The binder covered a mostly helical surface of a nucleotidyltransferase domain-containing protein from a Chloroflexota bacterium. At one end, a helix offered a tryptophan flanked by small and polar side chains. Strands and a loop supplied an acidic middle, and a phenylalanine marked the far end.

Target sequence: MVRTPAQVRRLIREYVRALESMIQVERVILYGSYARGTPHEWSDIDVAVISRDFASKDQWSRQTMLAKADGVNPALRGAMIESLGYSVGEYTRAHRQSFLGEIKRTGKTVYKRRSPRKPNHKGQHRRA

The starting design was an 82-residue minibinder that laid its first helix across this surface: QRFEDFEGLSREELFFAFYAAYKLARATFRQIVFKYRRVAAESKGYLSYSSLSSEDKQEFESLFKELGERLRIIFEILKAVQ

Folding the sequences together gives this model.
């Protein structure tokens, strides 16, 4: 079943909500056929999940958390979301020609955490 | 080592381990396909392994080794289900 862009965004927001019980989600990037506008009946919804909490976790731990979020409600279980987890550092430093670099260049950000407004230059306040 | 120590996991824990390992294997395979297409496009559709740079050879070898390990882990999880 091919989903509309609105349906995809709704499913991703529900997925983020499920993830937020375990991790803080900074950004979600849609990639693959749905991002290219060429999905077909068997296409997964491919997403990269960027979280500050992934910096301290190996790929196994990240994928276990991502998999648990799939089980939160019936809509997510049927959605076939294919997710990978990256840290903020990995996202920032991704080489342009790497897999994550391609996702950054060609993907569509479909969720981004709003930053709290705060002073962030020297002598005032620094974000960790 | 953590991936090979499935004894004592609950049925639910084994299900999530299987699903996570499956997704990692699928992601690794997609990275191989992505790299193959990029290298082939740079060679105008011709791919010769002997003509690859050392970095490309090492990356392909690493990805295929990772895929093989991911597939093996999936089977070990399946065998652990009682």
């Amino acid at each position: 079943m091919v989903r509309t862009p609105a349906q995809v965004r709704r499913l991703i927001r529900e997925y983020v909500r499920a993830l937020e019980s375990m991790i803080q989600v900074e950004r979600v990037i849609l990639y693959g056929s749905y991002a290219r506008g060429t999905p077909h009946e068997w296409s997964d919804i491919d997403v990269a999940v960027i979280s500050r909490d992934f910096a301290s976790k190996d790929q196994w731990s990240r994928q276990t958390m991502l998999a648990k979020a799939d089980g939160v409600n019936p809509a997510l279980r049927g959605a076939m979301i294919e997710s990978l987890g990256y840290s903020v550092g990995e996202y920032t430093r991704a080489h342009r020609q790497s897999f994550l670099g391609e996702i950054k260049r060609t993907g569509k950000t479909v969720y981004k955490r709003r930053s709290p407004r705060k002073p962030n230059h020297k002598g005032q306040h620094r974000r960790a | 080592q953590r991936f090979e120590d499935f004894e004592g996991l609950s049925r639910e824990e084994l299900f999530f381990a299987f699903y996570a390992a499956y997704k990692l294997a699928r992601a690794t395979f997609r990275q191989i396909v992505f790299k193959y297409r990029r290298v082939a496009a740079e060679s105008k559709g011709y791919l010769s392994y002997s003509s690859l740079s050392s970095e490309d050879k090492q990356e392909f070898e690493s990805l295929f080794k990772e895929l093989g390990e991911r597939l093996r882990i999936i089977f070990e999880i399946l065998k652990a289900v009682q």

All structures and outcomes here were computed, so better and worse describe predicted interfaces rather than measured affinities. Each variant was made from the parent, the best design up to that point, and mutations always refer to the binder.

## Variant 1: F3R

F3R left predicted binding essentially unchanged. Phe3, in the binder's opening loop, had rested against the target's Trp60. The arginine variant could not be placed reliably, but the tie suggested that this aromatic contact was dispensable.

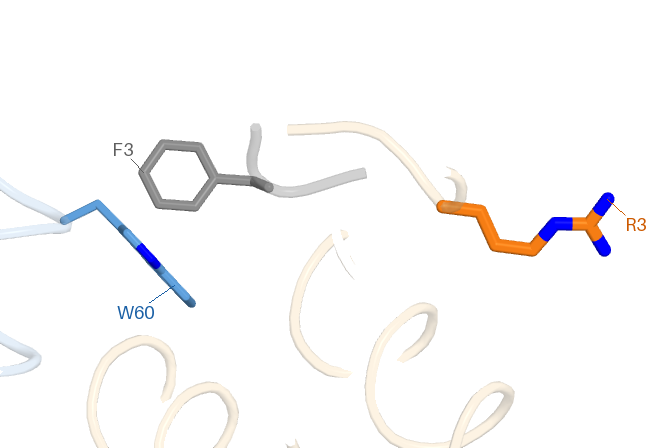
F3R overlaid on the parent's pose near Trp60, with the old side chain gray, the new one orange and the target blue. These views use one predicted model apiece and draw its polar contacts as dashes; only those that persist from model to model count as bonds in the text.

## Variant 2: A17F+A21L+L24H+R38Q

A17F+A21L+L24H+R38Q ranked worse than the parent. Ala17, Ala21 and Leu24 had lined the first helix where it met the target's Trp60, while Arg38 grazed target Gln97. Larger side chains may have crowded the tryptophan, but without a dependable model no single mutation could be blamed.

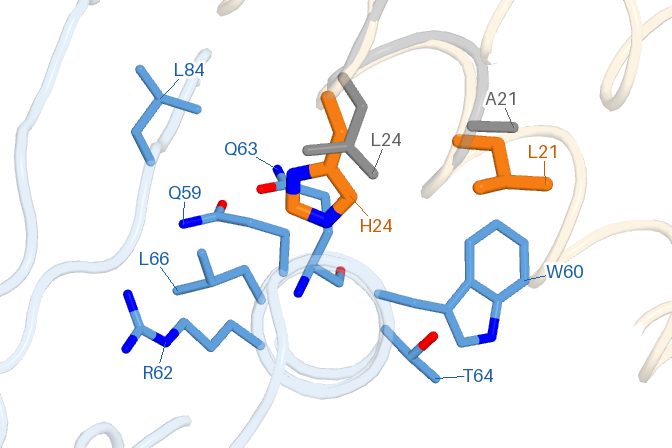
L24H and A21L overlaid on the parent's pose, near target Gln59, Trp60 and Gln63.

## Variant 3: F16S+K23T

F16S+K23T scored about level with the parent and was not kept. Phe16 had leaned on the target's Ala67 and Lys68, while Lys23 met target Gln63 and Glu82 and hydrogen-bonded to the Ile81 backbone. Both shorter replacements only brushed the target. The binder's Tyr19 picked up the bond to Ile81, which may have compensated.

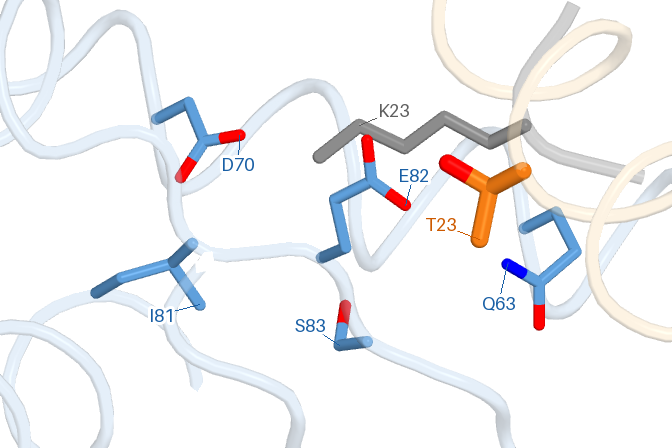
K23T with target Gln63, Asp70, Ile81, Glu82 and Ser83.

## Variant 4: L24M

L24M reduced predicted binding. From the middle of the first helix, Leu24 had nestled against the target's Gln59, Trp60 and Gln63. Methionine is also hydrophobic, but unbranched and more flexible. Its placement was uncertain, though the loss suggested that leucine's shape mattered here.

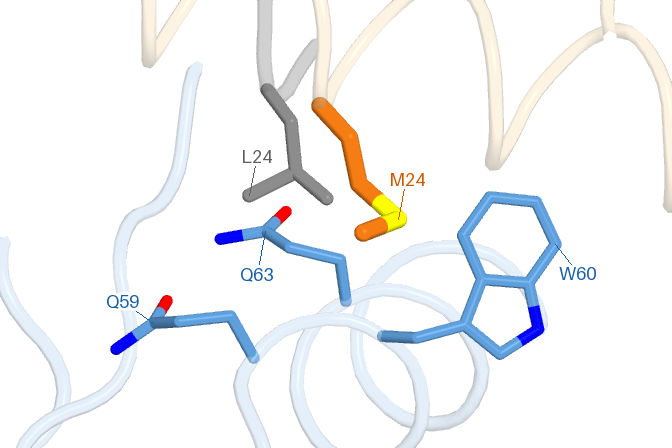
L24M beside target Gln59, Trp60 and Gln63.

## Variant 5: F3L

With F3L, predicted binding stayed about the same. Leucine kept a hydrophobic side chain where the loop had touched the target's Trp60. No trustworthy pose emerged, but it did no better than charged arginine, hinting at little preference at this position.

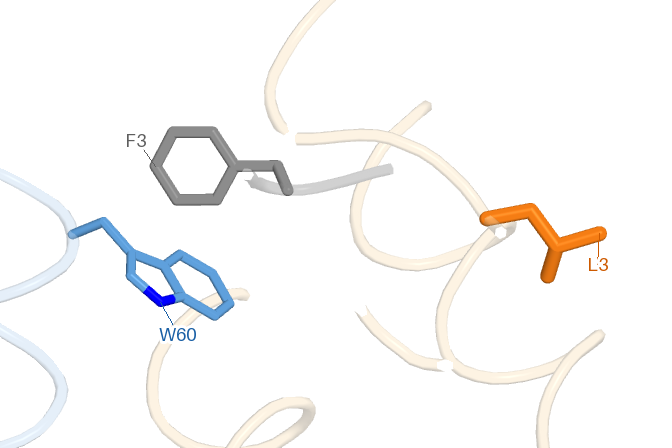
F3L overlaid on the parent's pose beside target Trp60.

## Variant 6: F6L

F6L ranked alongside the parent. Neither side chain at this loop position made lasting contact with the target. Some first-helix contacts were lost or shifted, with Ala20 trading target Gln63 for Thr64, to no evident net effect.

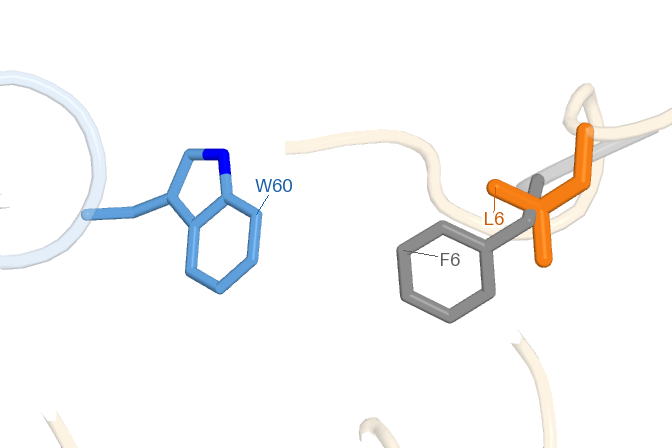
F6L shown with target Trp60.

## Variant 7: A17F+A20F+K23E+R30Y

A17F+A20F+K23E+R30Y was a poorer predicted binder. Large rings replaced alanines that had faced the target's Trp60 and Gln63. K23E put a negative charge where lysine had met target Glu82, and R30Y removed the charge that paired with target Asp46. Crowding and repulsion were both plausible, but the modelled complex was too uncertain to tell.

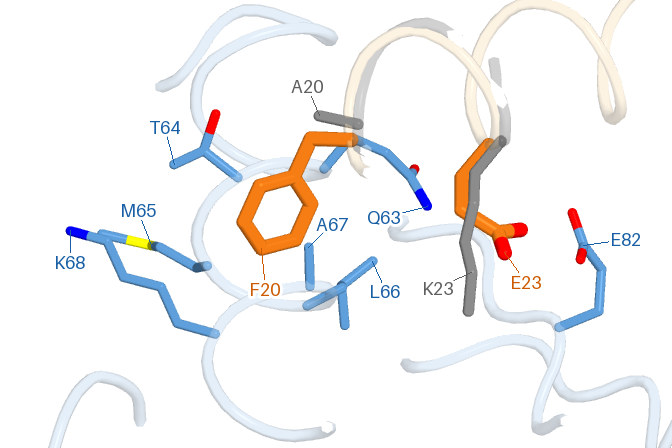
K23E and A20F overlaid on the parent's pose, near target Gln63, Thr64, Ala67 and Glu82.

## Variant 8: A27G+R38W

A27G+R38W scored below the parent. Ala27 had sat against the target's Leu84, and glycine both removes that methyl group and tends to loosen a helix. R38W swapped a flexible, charged residue near target Gln97 for a bulky ring. Either could have hurt, and no reliable structure was available to distinguish them.

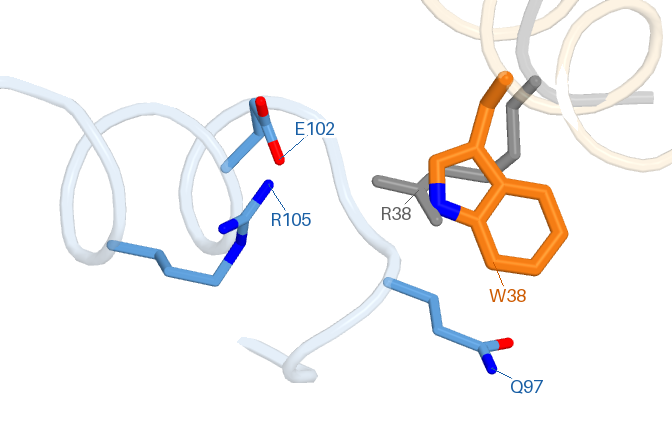
R38W with target Gln97, Glu102 and Arg105.

## Variant 9: F3A

Predicted binding was effectively unchanged by F3A. Alanine did not maintain the loop's contact with the target's Trp60, and the binder's Ala17 lost touch with that ring too. Neither contact appeared essential.

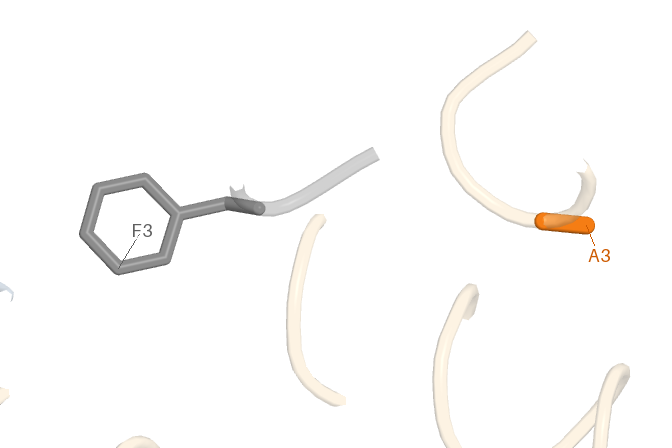
F3A with the old binder overlaid on the new pose and no target residue close enough to draw.

## Variant 10: F3V

F3V also tied with the parent, which was still the starting design. Like alanine, valine failed to stay against the target's Trp60, reinforcing the impression that Phe3 contributed little.

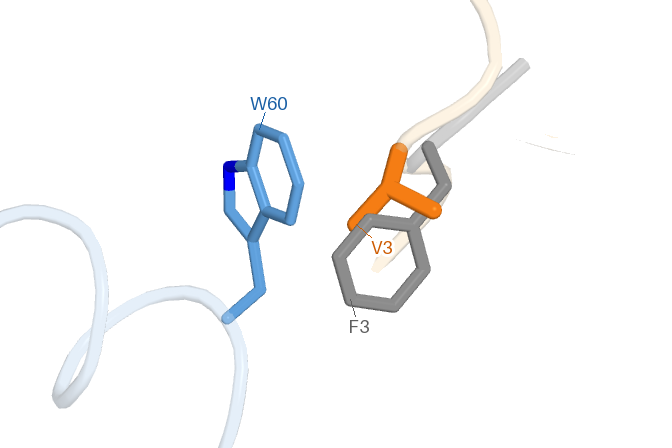
F3V shown with target Trp60.

## Variant 11: F16I+A20K+R26V+R30Y

F16I+A20K+R26V+R30Y ranked worse and could not be positioned with confidence. It removed both Arg26, which had formed salt bridges with the target's Asp44 and Glu82, and Arg30, the partner of target Asp46. It also reshaped the side chain facing target Ala67 and put a long, charged lysine where Ala20 had met target Gln63. Any of these might have contributed.

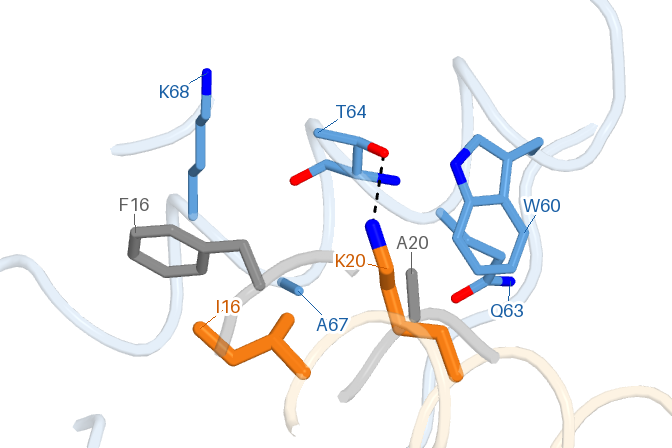
A20K and F16I with target Trp60, Gln63, Thr64, Ala67 and Lys68.

## Variant 12: A20V

A20V greatly improved predicted binding and became the new parent. Ala20 had touched the target's Gln63, whereas valine reached Trp60 and Thr64 as well, and the binder's Phe16 also gained contact with Thr64. Valine's compact, branched side chain probably filled a gap between the binder and target helices, burying more surface without crowding. As the only mutation, it earned the credit.

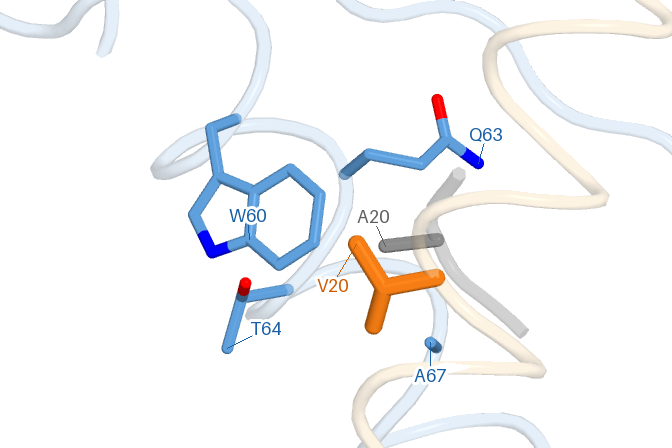
A20V among target Trp60, Gln63, Thr64 and Ala67.

## Variant 13: E4V+Q31R+F34Y+I73S

E4V+Q31R+F34Y+I73S scored below the new parent. On the first helix, Arg31 and Tyr34 still lay against the target's Phe99. Val4 in the loop skimmed target Trp60, while Ser73 on the second helix gave up isoleucine's faint contact with it. The binder's Phe16 also lost target Thr64. These modest shifts did not clearly explain the decline.

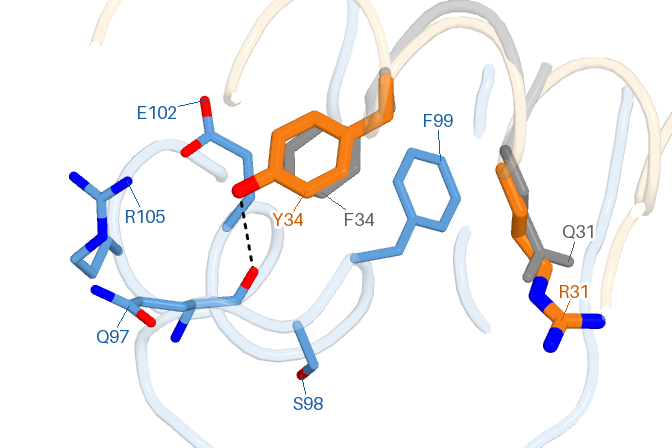
F34Y and Q31R near target Ser98, Phe99 and Glu102.

## Variant 14: R26M+E42K

R26M+E42K made no appreciable difference to predicted binding and was not carried forward. Methionine lost Arg26's salt bridges to the target's Asp44 and Glu82, while position 42 stayed off the interface. The binder's Arg30, which paired with target Asp44 and Asp46 in this parent, now touched Glu82 too and may have covered the acidic patch adequately.

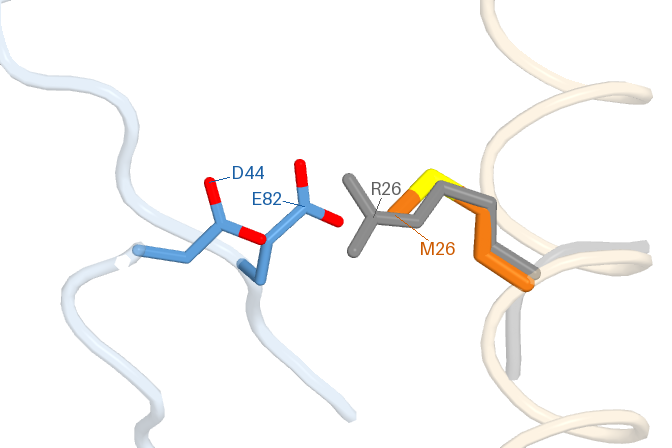
R26M with target Asp44 and Glu82.

## Variant 15: K23Y

K23Y produced a poorer predicted binder. In this parent, Lys23 formed salt bridges with the target's Asp70 and Glu82 and hydrogen-bonded to its Ile81 backbone. Tyrosine merely rested against Glu82, and the binder's neighboring Tyr19 lost its hold on target Ala67 and Asp70. Since threonine had been tolerated alongside F16S in the starting design, the ring's bulk may have mattered as well as the missing charge.

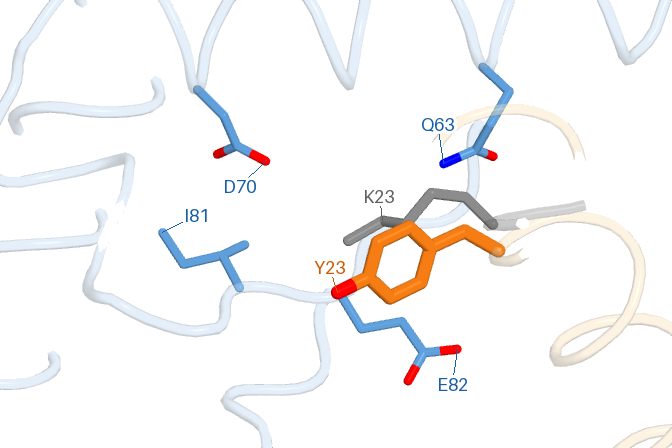
K23Y with target Gln63, Asp70, Ile81 and Glu82.

## Variant 16: A17P+A21N+R30K+F34V

A17P+A21N+R30K+F34V ranked far worse. Proline, which disrupts helices, and polar asparagine replaced alanines facing the target's Trp60. Lysine offered fewer hydrogen-bond donors than arginine to target Asp44 and Asp46, and valine had less reach than phenylalanine toward target Phe99. Proline was a natural suspect, but the mutations came together and gave no credible pose.

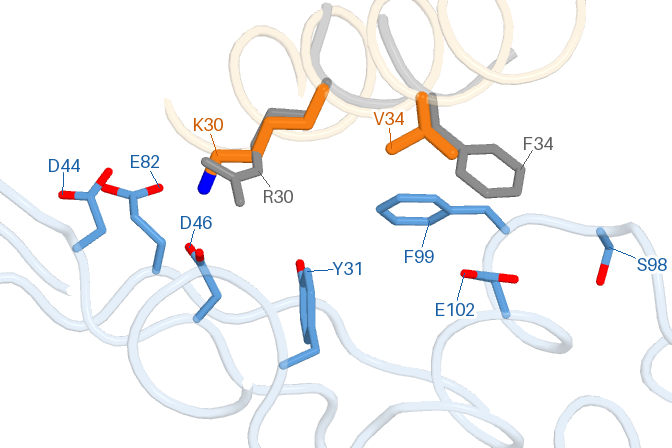
R30K and F34V overlaid on the parent's pose, near target Asp44, Asp46, Phe99 and Glu102.

## Variant 17: R38K+R70F

R38K+R70F scored above the parent, and both mutations joined A20V. Lys38 stayed against the target's Gln97 and near its like-charged Arg105, but lost arginine's salt bridge to Glu102 and hydrogen bond to the Gln97 backbone. On the second helix, Phe70 only grazed target Gln59, to which Arg70 had hydrogen-bonded.

The gains appeared elsewhere: the binder's Glu66 now bonded to Gln59, and its Ile73 settled against target Trp60. A better-seated second helix may have outweighed the losses, which included Arg30's bridge to target Asp44, though neither mutation was tested alone.

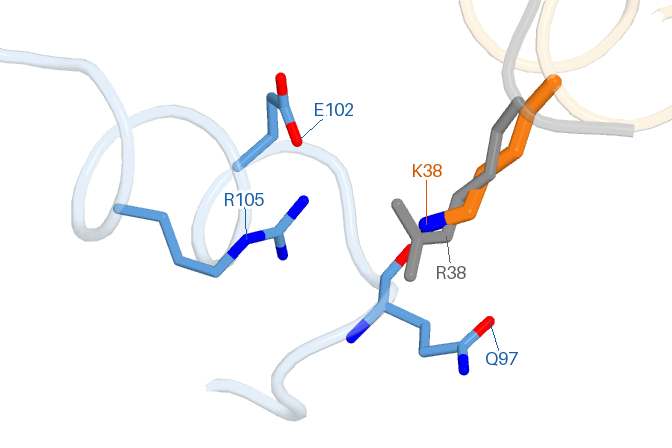
R38K with target Gln97, Glu102 and Arg105.

## Variant 18: R2Y+F3N+E4L+E66D

R2Y+F3N+E4L+E66D improved predicted binding and became the parent. In the loop, Arg2 and Glu4 had made no lasting contact, whereas Tyr2 lay against the target's Asp58 and Trp60, and Leu4 also met Trp60. Asn3 gave up phenylalanine's contact with that ring, and Asp66 preserved the second helix's hydrogen bond to target Gln59. Fuller burial of the tryptophan was a plausible explanation, but the credit belonged to the set.

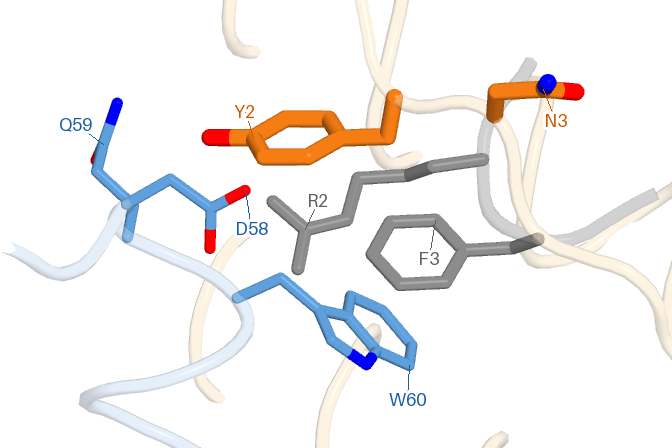
R2Y and F3N near target Asp58, Gln59 and Trp60, with the old binder overlaid on the new pose.

## What the predictions favored

The best design combined R2Y+F3N+E4L+A20V+R38K+E66D+R70F. It ranked far better than the start, and its interface was modelled with confidence.

Final sequence: QYNLDFEGLSREELFFAFYVAYKLARATFRQIVFKYRKVAAESKGYLSYSSLSSEDKQEFESLFKDLGEFLRIIFEILKAVQ

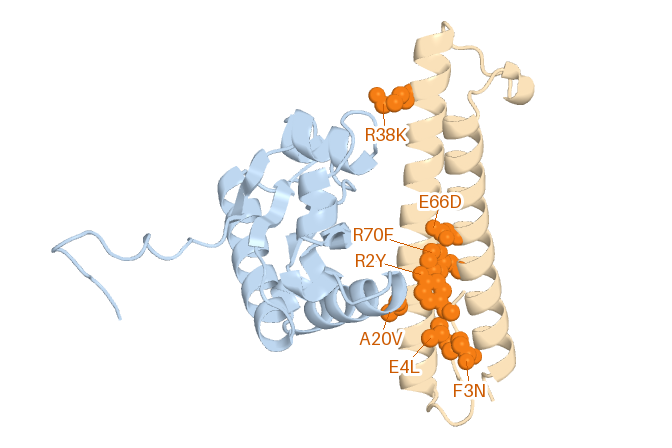
The final complex, with the target pale blue, the binder pale orange and side chains that differ from the start as orange spheres.

Above all, the predictions favored a close hydrophobic fit around the target's Trp60, Gln63 and Thr64. Valine at binder position 20 and leucine at 24 had the clearest support, each from a single mutation. The best design kept small alanines at 17 and 21 and surrounded the tryptophan further with Tyr2, Leu4 and Ile73, while its Asp66 and Phe70 met target Gln59.

Along the rest of the first helix, the favored pattern was Tyr19 bonding to target Asp70, followed by positive side chains at 23, 26 and 30 facing the target's Asp44, Asp46 and Glu82. Of these, Arg26 appeared replaceable. Beyond them, Ala27 fitted against target Leu84, and Gln31 and aromatic Phe34 covered target Phe99. Loop positions 3 and 6 were forgiving.

The predictions argued directly against methionine at 24 and tyrosine at 23. With less certainty, because the mutations came in groups, they also disfavored large side chains at 17, 20 and 21, proline or glycine within the binding helix, and stripping several positive charges from the face opposite the acidic patch.